# Side-chain replacements in a minibinder against TsaE

A glutamate sits just past the end of a β-strand in TsaE, a tRNA threonylcarbamoyladenosine biosynthesis protein from Alphaproteobacteria. It offers an 86-residue minibinder both a backbone to pair with and a negative charge.

Target sequence: MPLIKQITVANEAETAGVATALGLLLDVKDILTLSGTLGAGKTSFARALIRSLCGAETEVPSPTFNLLLTYENERAPIFHYDLYRLEDPEEVWELDIEDAYEEGITLIEWAKNLGDLAPEGALDVELSIPEDAKEGARLISLSGPDSWHGRLKNLKS

Starting binder: PRITIIISVPKGSKLIRPRRGRRKGVILEQSLSPDGVTNRIRFPNPEDVDSYSGLRVPPGAEVVVSSPDADDAEVVRRVRERLARR

Predicted starting complex, target first:
């Protein structure tokens, strides 16, 4: 998928700021995928994004053996998939993925585990650690189809 | 959370979630097991449980309702009775 934007952030607070700004741009049927190595900050990014949609006081549990966390709210449910432990891509059908794409805002960690079932039209958010960067620094790379380009124009870096 | 509902649904069945009356702060966690899907629904306020109407539990599902707060005993009892009716 083509790269649309890259944002360098210095610490977790700035990472959360980008996540918050991105969350405010989302609408029903939007799909985001989160990528990056373990420890790159995907959970912190997801937490901030979910709180931007559901309120700052929202409890966002850490992933354990759960594959899907759904956050109910008045506008639309937020579907947060963490597919790290998904063994067979077909198992995702037991976890409401069609309902998520149709009626919710969907956030997917470890979407590569979906194989051929990976969603089309998603915005991919990749978190990476720049070489020789100070502790906490991250590079946030946003990649997706052209439909996302105009929507991300005002996302400040 | 104040009220937790755990519903263990066998393979081939689905928990039916409400389409209307969704409440801010309610969180549904789902995980796979060899026997099906475990659903944990967490309510920060006891009042939200009654307004989360339309939740339907399929046949064969196991339901546990709990609260860490003894003051919620009546809410817990009422929810257990409601979900036991199919």
């Amino acid at each position: 998928m083509p790269l649309i934007k890259q944002i360098t952030v210095a610490n977790e607070a700035e990472t959360a700021g980008v996540a918050t700004a991105l969350g405010l741009l989302l609408d029903v049927k939007d799909i985001l995928t989160l990528s990056g190595t373990l420890g790159a900050g995907k959970t912190s990014f997801a937490r901030a994004l979910i709180r931007s949609l559901c309120g700052a006081e929202t409890e966002v549990p850490s992933p354990t053996f759960n594959l899907l966390l759904t956050y109910e709210n008045e506008r639309a449910p937020i579907f947060h998939y963490d597919l790290y432990r998904l063994e067979d891509p077909e198992e995702v059908w037991e976890l409401d993925i069609e309902d998520a794409y149709e009626e919710g805002i969907t956030l997917i960690e470890w979407a590569k585990n979906l194989g051929d079932l990976a969603p089309e039209g998603a915005l991919d958010v990749e978190l990476s650690i720049p070489e020789d960067a100070k502790e906490g620094a991250r590079l946030i790379s946003l990649s997706g189809p052209d439909s996302w380009h105009g929507r991300l124009k005002n996302l400040k870096s | 959370p104040r009220i937790t509902i755990i519903i263990s649904v066998p393979k081939g069945s689905k928990l039916i979630r409400p389409r209307r009356g969704r409440r801010k702060g309610v969180i549904l966690e789902q995980s796979l097991s060899p026997d099906g899907v475990t659903n944990r629904i967490r309510f920060p306020n006891p009042e939200d449980v009654d307004s989360y109407s339309g939740l339907r539990v399929p046949p064969g599902a196991e339901v546990v309702v709990s609260s860490p707060d003894a003051d919620d005993a009546e809410v817990v009892r009422r929810v257990r009775e409601r979900l036991a009716r199919r």

All structures here are predicted, and every verdict on binding is computed from them rather than measured.

That glutamate is the target's Glu72. At the start, it forms a backbone hydrogen bond with binder Val26, a salt bridge with binder Arg22 and a hydrogen bond with binder Tyr52. Alongside, the binder's second strand pairs with target Leu67, Leu68 and Thr70. Each round makes replacements in the reference, the best binder so far.

## Round 1: Arg17Glu/Glu29Gln

Binder loop residue Arg17 rests against target Phe79 and forms a salt bridge with Asp96. Glu29, on the binder's second strand, hydrogen-bonds to target Asn66 and touches Leu69.

The binder carrying both replacements is predicted to fall far short of the reference. No reliable binding arrangement emerges. Charge reversal near target Asp96 is a plausible cause, but neither replacement is tested alone.

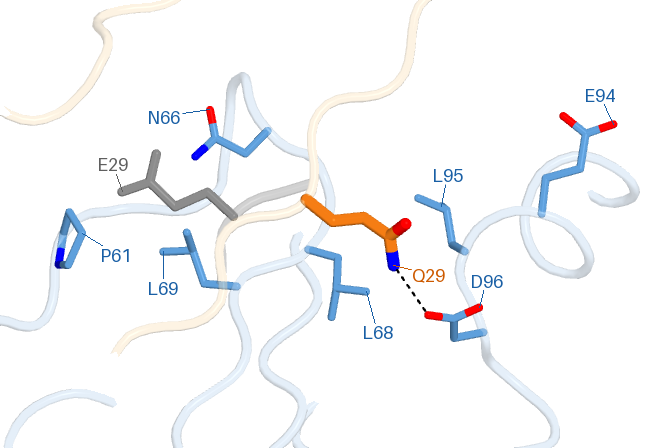
Glu29Gln near target Asn66 and Leu69, with the old side chain gray, the new one orange and target residues blue. Dashes in these pictures mark polar contacts in a single prediction; the description keeps to bonds found in a majority of the models.

## Round 2: Lys14Arg/Arg23Pro

Both binder loop residues make only glancing contact: Lys14 with target Trp93 and Asp96, and Arg23 with target Glu72 and Asn73.

In the computation, the pair strengthens binding greatly and enters the reference. Arg14 forms a salt bridge with target Asp96, while Pro23 grazes target Glu72 and Glu74. Binder Arg22 loses its bridge to Glu72. Arginine may reach the carboxylate better than lysine, and proline may stiffen the loop, but the credit cannot be divided.

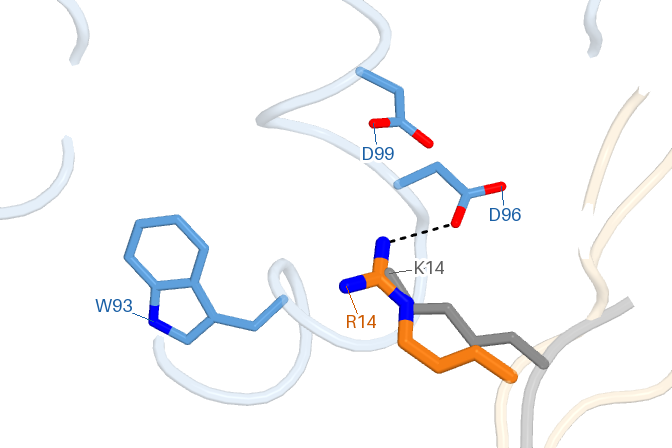
Lys14Arg with target Trp93, Asp96 and Asp99.

## Round 3: Arg20Pro/Glu29Ile

Binder loop residue Arg20 has no lasting partner, whereas Glu29 meets target Asn66 and Leu69.

The predicted call is much worse, so the reference stands. The binder docks differently, with Pro20 against target Phe65 and Ile29 against target Leu68 and Leu95. Either the lost side-chain hydrogen bond or a new loop constraint could be responsible.

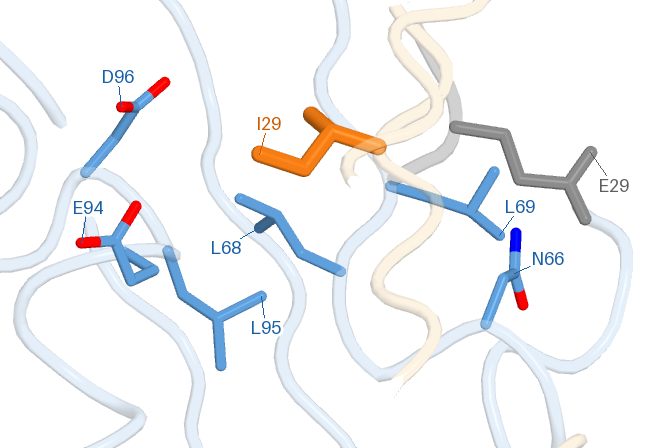
Glu29Ile with target Asn66, Leu68, Leu69 and Leu95.

## Round 4: Gln30Arg

Gln30, on the binder's second strand, makes backbone hydrogen bonds with target Leu67 and Leu68 and lies against Leu68.

Compared with the reference, Gln30Arg is predicted to enhance affinity greatly, and it is carried forward. Arg30 keeps those contacts and adds a hydrogen bond to target Thr70 and a salt bridge with target Asp96. Binder Arg22 also gains hydrogen bonds to the backbone of target Asn73 and Glu74. Arginine probably suits this position because its long stem preserves packing while its charged tip reaches an acidic neighbor.

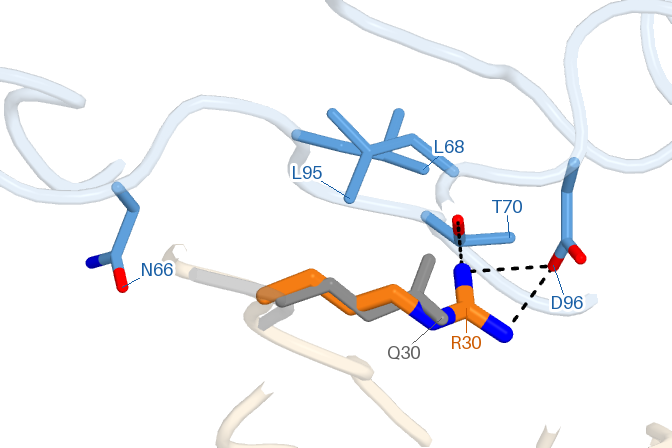
Gln30Arg with target Leu68, Thr70 and Asp96.

## Round 5: Leu28Phe

Binder strand residue Leu28 pairs through its backbone with target Thr70.

The binder carrying Leu28Phe is expected to underperform the reference by a wide margin. The pairing survives, but neighboring contacts rearrange: despite new salt bridges elsewhere, binder Arg14, Gly21 and Arg22 lose links to target Asp99, Glu74 and Asn73, respectively. The ring may disturb the loop indirectly; its own contacts do not explain the loss.

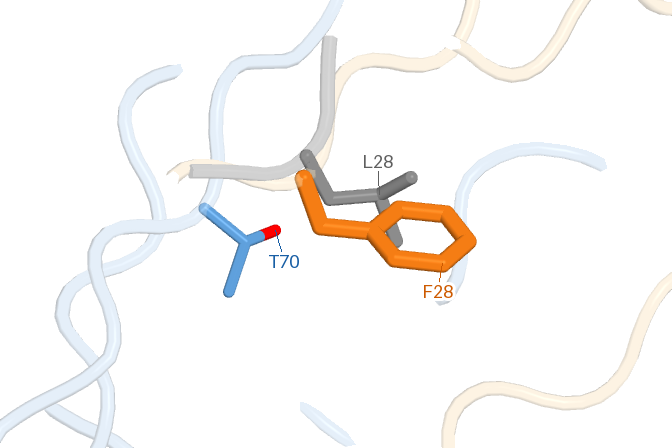
Leu28Phe beside target Thr70.

## Round 6: Arg22Pro/Leu28Phe

Binder loop residue Arg22 nestles against target Glu72, Glu74 and Pro77, bonds to the backbone of Asn73 and Glu74, and bridges to Glu103. Binder Leu28 pairs with target Thr70.

The calculation predicts much weaker binding. Pro22 touches target Thr70 and Tyr71 instead, and Phe28 retains the backbone bond. Proline cannot supply arginine's charge or hydrogen-bond donors, although Leu28Phe is already unfavorable alone.

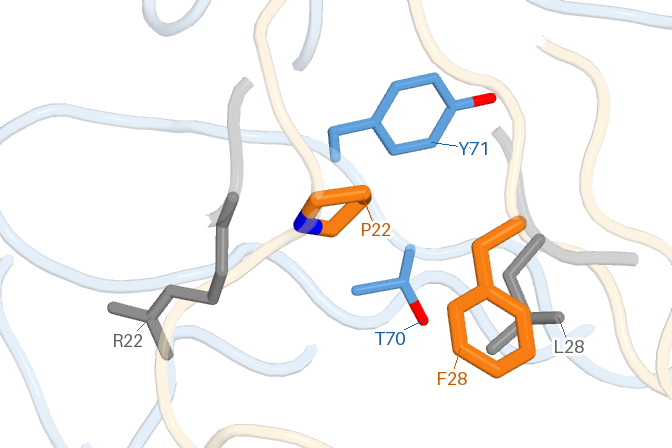
Arg22Pro/Leu28Phe near target Thr70 and Tyr71, with the old binder overlaid on the new pose.

## Round 7: Ser31Thr/Leu32Ala

On the binder's second strand, Ser31 brushes target Phe65, Asn66 and Leu67, while Leu32 sits against target Leu67 and Glu91.

The predicted call is about the same, and the reference is retained. Thr31 contacts target Phe65 and hydrogen-bonds to Asn66, while Ala32 keeps only target Leu67. Binder Arg42 loses its bridge to target Glu59. Gains around the threonine may offset the smaller alanine.

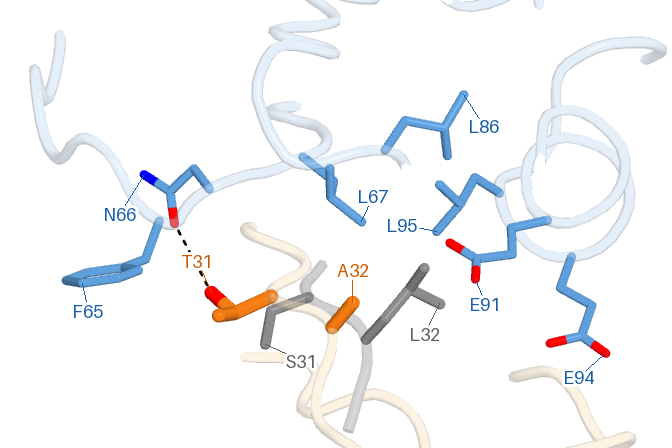
Ser31Thr/Leu32Ala with target Phe65, Asn66, Leu67 and Glu91.

## Round 8: Gly21Lys/Leu28Gln

Both binder residues hydrogen-bond through their backbones, Gly21 in the loop to target Glu74 and Leu28 to target Thr70.

Relative to the reference, this pair is predicted to reduce affinity sharply. Gln28 keeps its bond, but Lys21 finds no stable partner, and binder Arg22 loses hydrogen bonds to target Asn73 and Glu74. The loop may need glycine's flexibility, though the glutamine could also contribute.

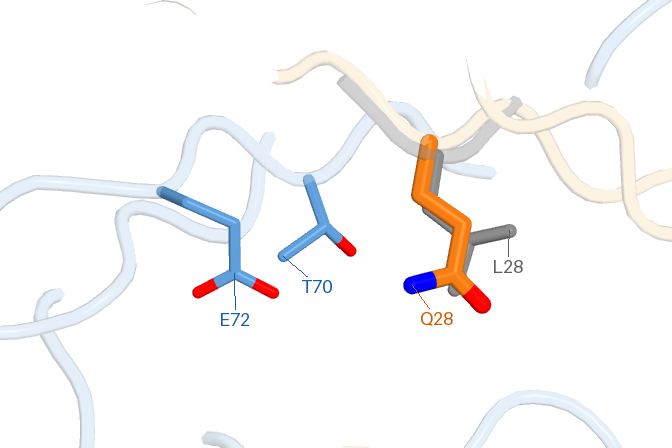
Leu28Gln with target Thr70 and Glu72.

## Round 9: Arg14Met/Leu32Pro

In the reference, binder Arg14 bridges to target Asp96 and Asp99, and binder Leu32 contacts target Leu67 and Glu91.

This variant trails the reference badly in modelled binding. The binder shifts, bringing Met14 against target Pro61, Leu69 and Tyr71, and Pro32 against target Glu74. Methionine removes a charge and proline tends to disrupt strands, so either could displace it.

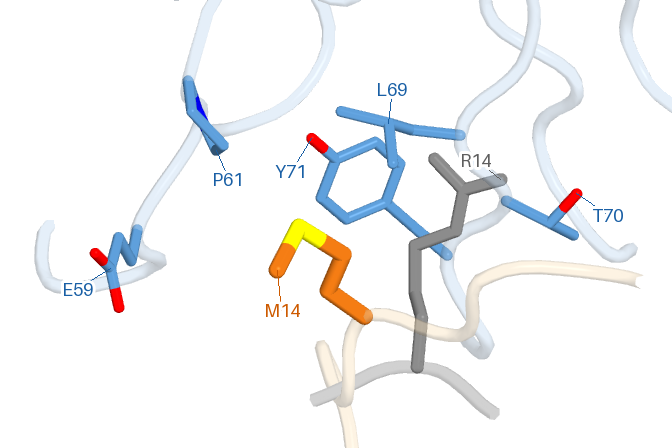
Arg14Met near target Pro61, Leu69 and Tyr71, with the old binder overlaid on the new pose.

## Round 10: Arg17Leu

Binder Arg17 now lies across target Thr70 and Phe79 and forms a salt bridge with Glu72.

In the computation, Arg17Leu weakens binding greatly. Leu17 makes no persistent contact, and binder Gly21 and Arg22 lose hydrogen bonds to the target loop at Asn73 and Glu74. A hydrophobic side chain alone appears insufficient; arginine's reach and charge probably help position the binder loop.

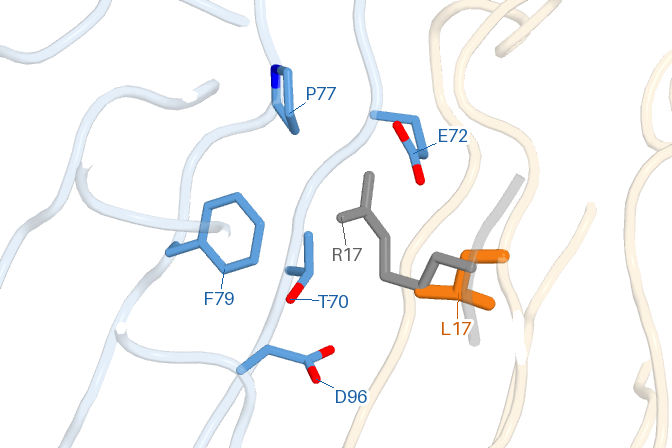
Arg17Leu with target Thr70, Glu72 and Phe79.

## Round 11: Gly12Arg/Ile27His

Binder loop residue Gly12 skims target Glu94, and strand residue Ile27 leans on target Tyr71.

The computed call is much worse. The complex has no dependable geometry, so new contacts cannot be assigned. Histidine may be too polar for this packing site, or losing glycine may strain the loop.

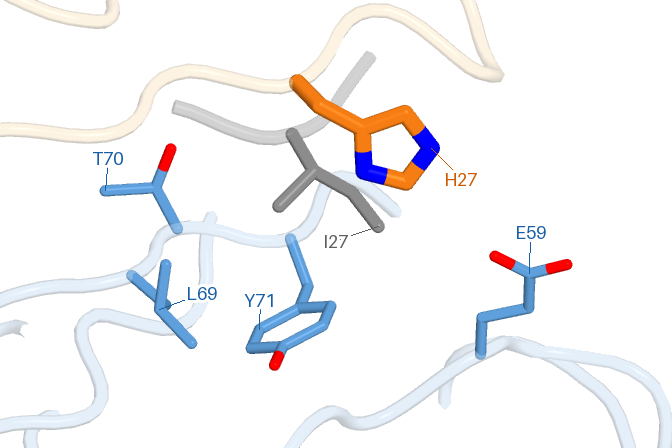
Ile27His with target Glu59, Leu69, Thr70 and Tyr71.

## Round 12: Leu32Ala

Binder Leu32, which contacts target Leu67 and Glu91, is now replaced alone.

Against the reference, Leu32Ala is predicted to lower affinity steeply. Ala32 has no consistent contact, and binder Arg17 loses its packing against target Thr70 and Phe79. Leucine's bulk probably secures this end of the strand. Comparison with round 7 suggests that Ser31Thr compensates for its loss.

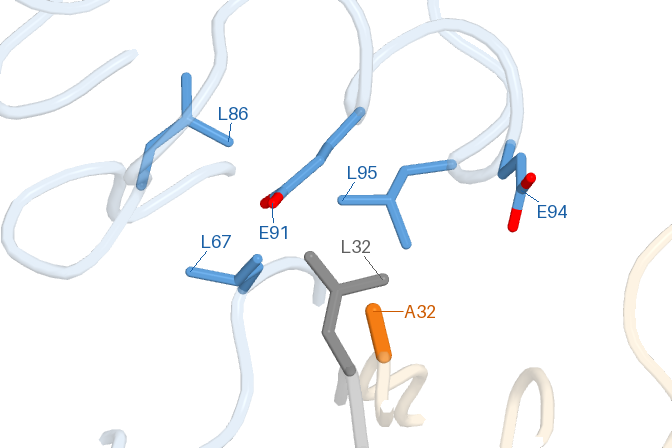
Leu32Ala with target Leu67, Glu91 and Leu95.

## Round 13: Arg14Met/Ile27Asp

Binder Arg14 pairs with target Asp96 and Asp99, while binder Ile27 rests on target Tyr71.

The binder carrying these replacements is predicted to bind far less well than the reference. It adopts another orientation, with Met14 again against target Pro61, Leu69 and Tyr71, and Asp27 disengaged. Both replacements make the binder more negative, which probably suits this acidic surface poorly, but their effects are not separated.

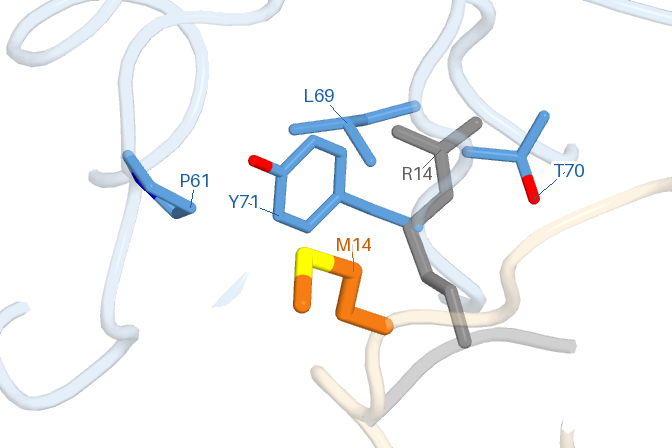
Arg14Met beside target Pro61, Leu69 and Tyr71, with the old binder superimposed on the new pose.

## Round 14: Arg22His

Binder Arg22 engages target Glu72, Asn73, Glu74 and Pro77, and reaches Glu103.

The calculation predicts a large loss of binding. His22 touches and hydrogen-bonds to target Glu72 only, and binder Gly21 loses its bond to target Glu74. Shorter and mostly neutral, histidine seems unable to sustain arginine's network, which is also lost with proline in round 6.

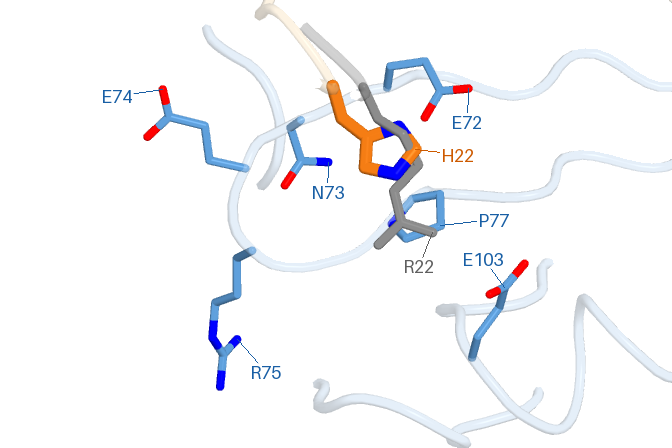
Arg22His with target Glu72, Glu74, Pro77 and Glu103.

## Round 15: Lys24Tyr

Binder loop residue Lys24 lies against target Cys54.

For Lys24Tyr, the predicted call is far worse. Tyr24 settles against target Asn73 and Glu74, while binder Gly21 and Arg22 lose hydrogen bonds to those residues. The ring may compete with its neighbors for this target loop, and new salt bridges elsewhere apparently do not compensate.

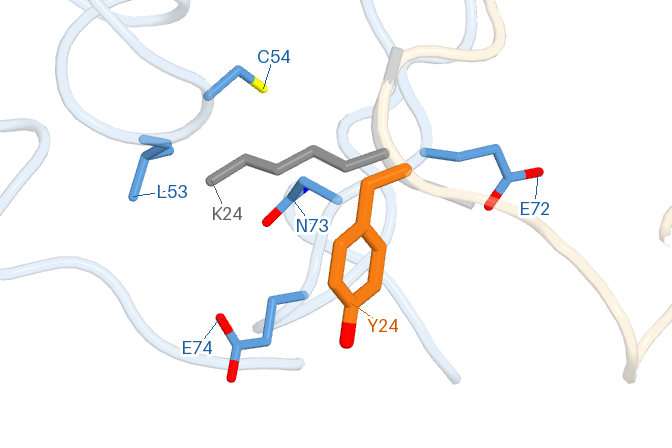
Lys24Tyr with target Cys54, Asn73 and Glu74.

## What the target wants from a binder

The best design is the round 4 reference, carrying Lys14Arg/Arg23Pro/Gln30Arg. Its interface is modelled with confidence, and its predicted binding far exceeds that of the start.

Final binder: PRITIIISVPKGSRLIRPRRGRPKGVILERSLSPDGVTNRIRFPNPEDVDSYSGLRVPPGAEVVVSSPDADDAEVVRRVRERLARR

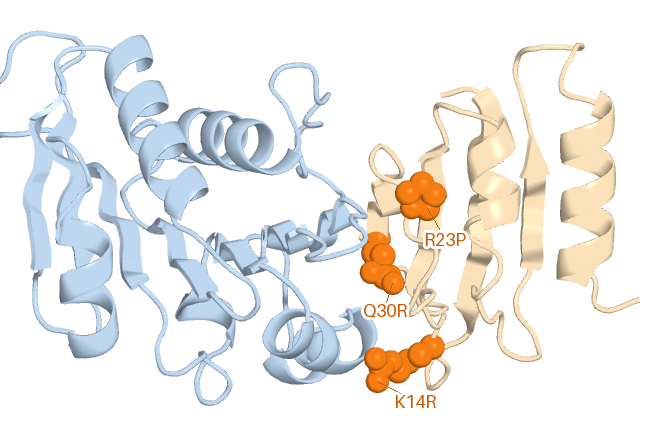
The final complex, with the target pale blue, the binder pale orange and side chains that differ from the start as orange spheres.

The predictions favor backbone pairing of binder Val26, Leu28 and Arg30 along the target segment from Leu67 to Glu72. Hydrophobic side chains support this pairing: Ile27 against target Tyr71, and Leu32 against target Leu67. Alanine at binder position 32 is tolerated alongside Thr31, but not alone.

Around the strand, the predictions favor arginines that reach acidic target residues: Arg30 to Asp96, Arg17 to Glu72 and Arg22 to Glu103, each supported by a single replacement. Binder Arg14, facing target Asp96 and Asp99, fits this pattern, although it changes only in combination, as do binder positions 21, 23 and 27.

The predictions disfavor removing these positive charges or placing aromatic rings at binder positions 24 and 28. Paired replacements also argue, less directly, against polar residues at position 27, proline in the strand, and giving up Gly21 or Glu29. The favored binder keeps its strand paired and its Gly21 and Arg22 hydrogen-bonded to the target loop at Asn73 and Glu74.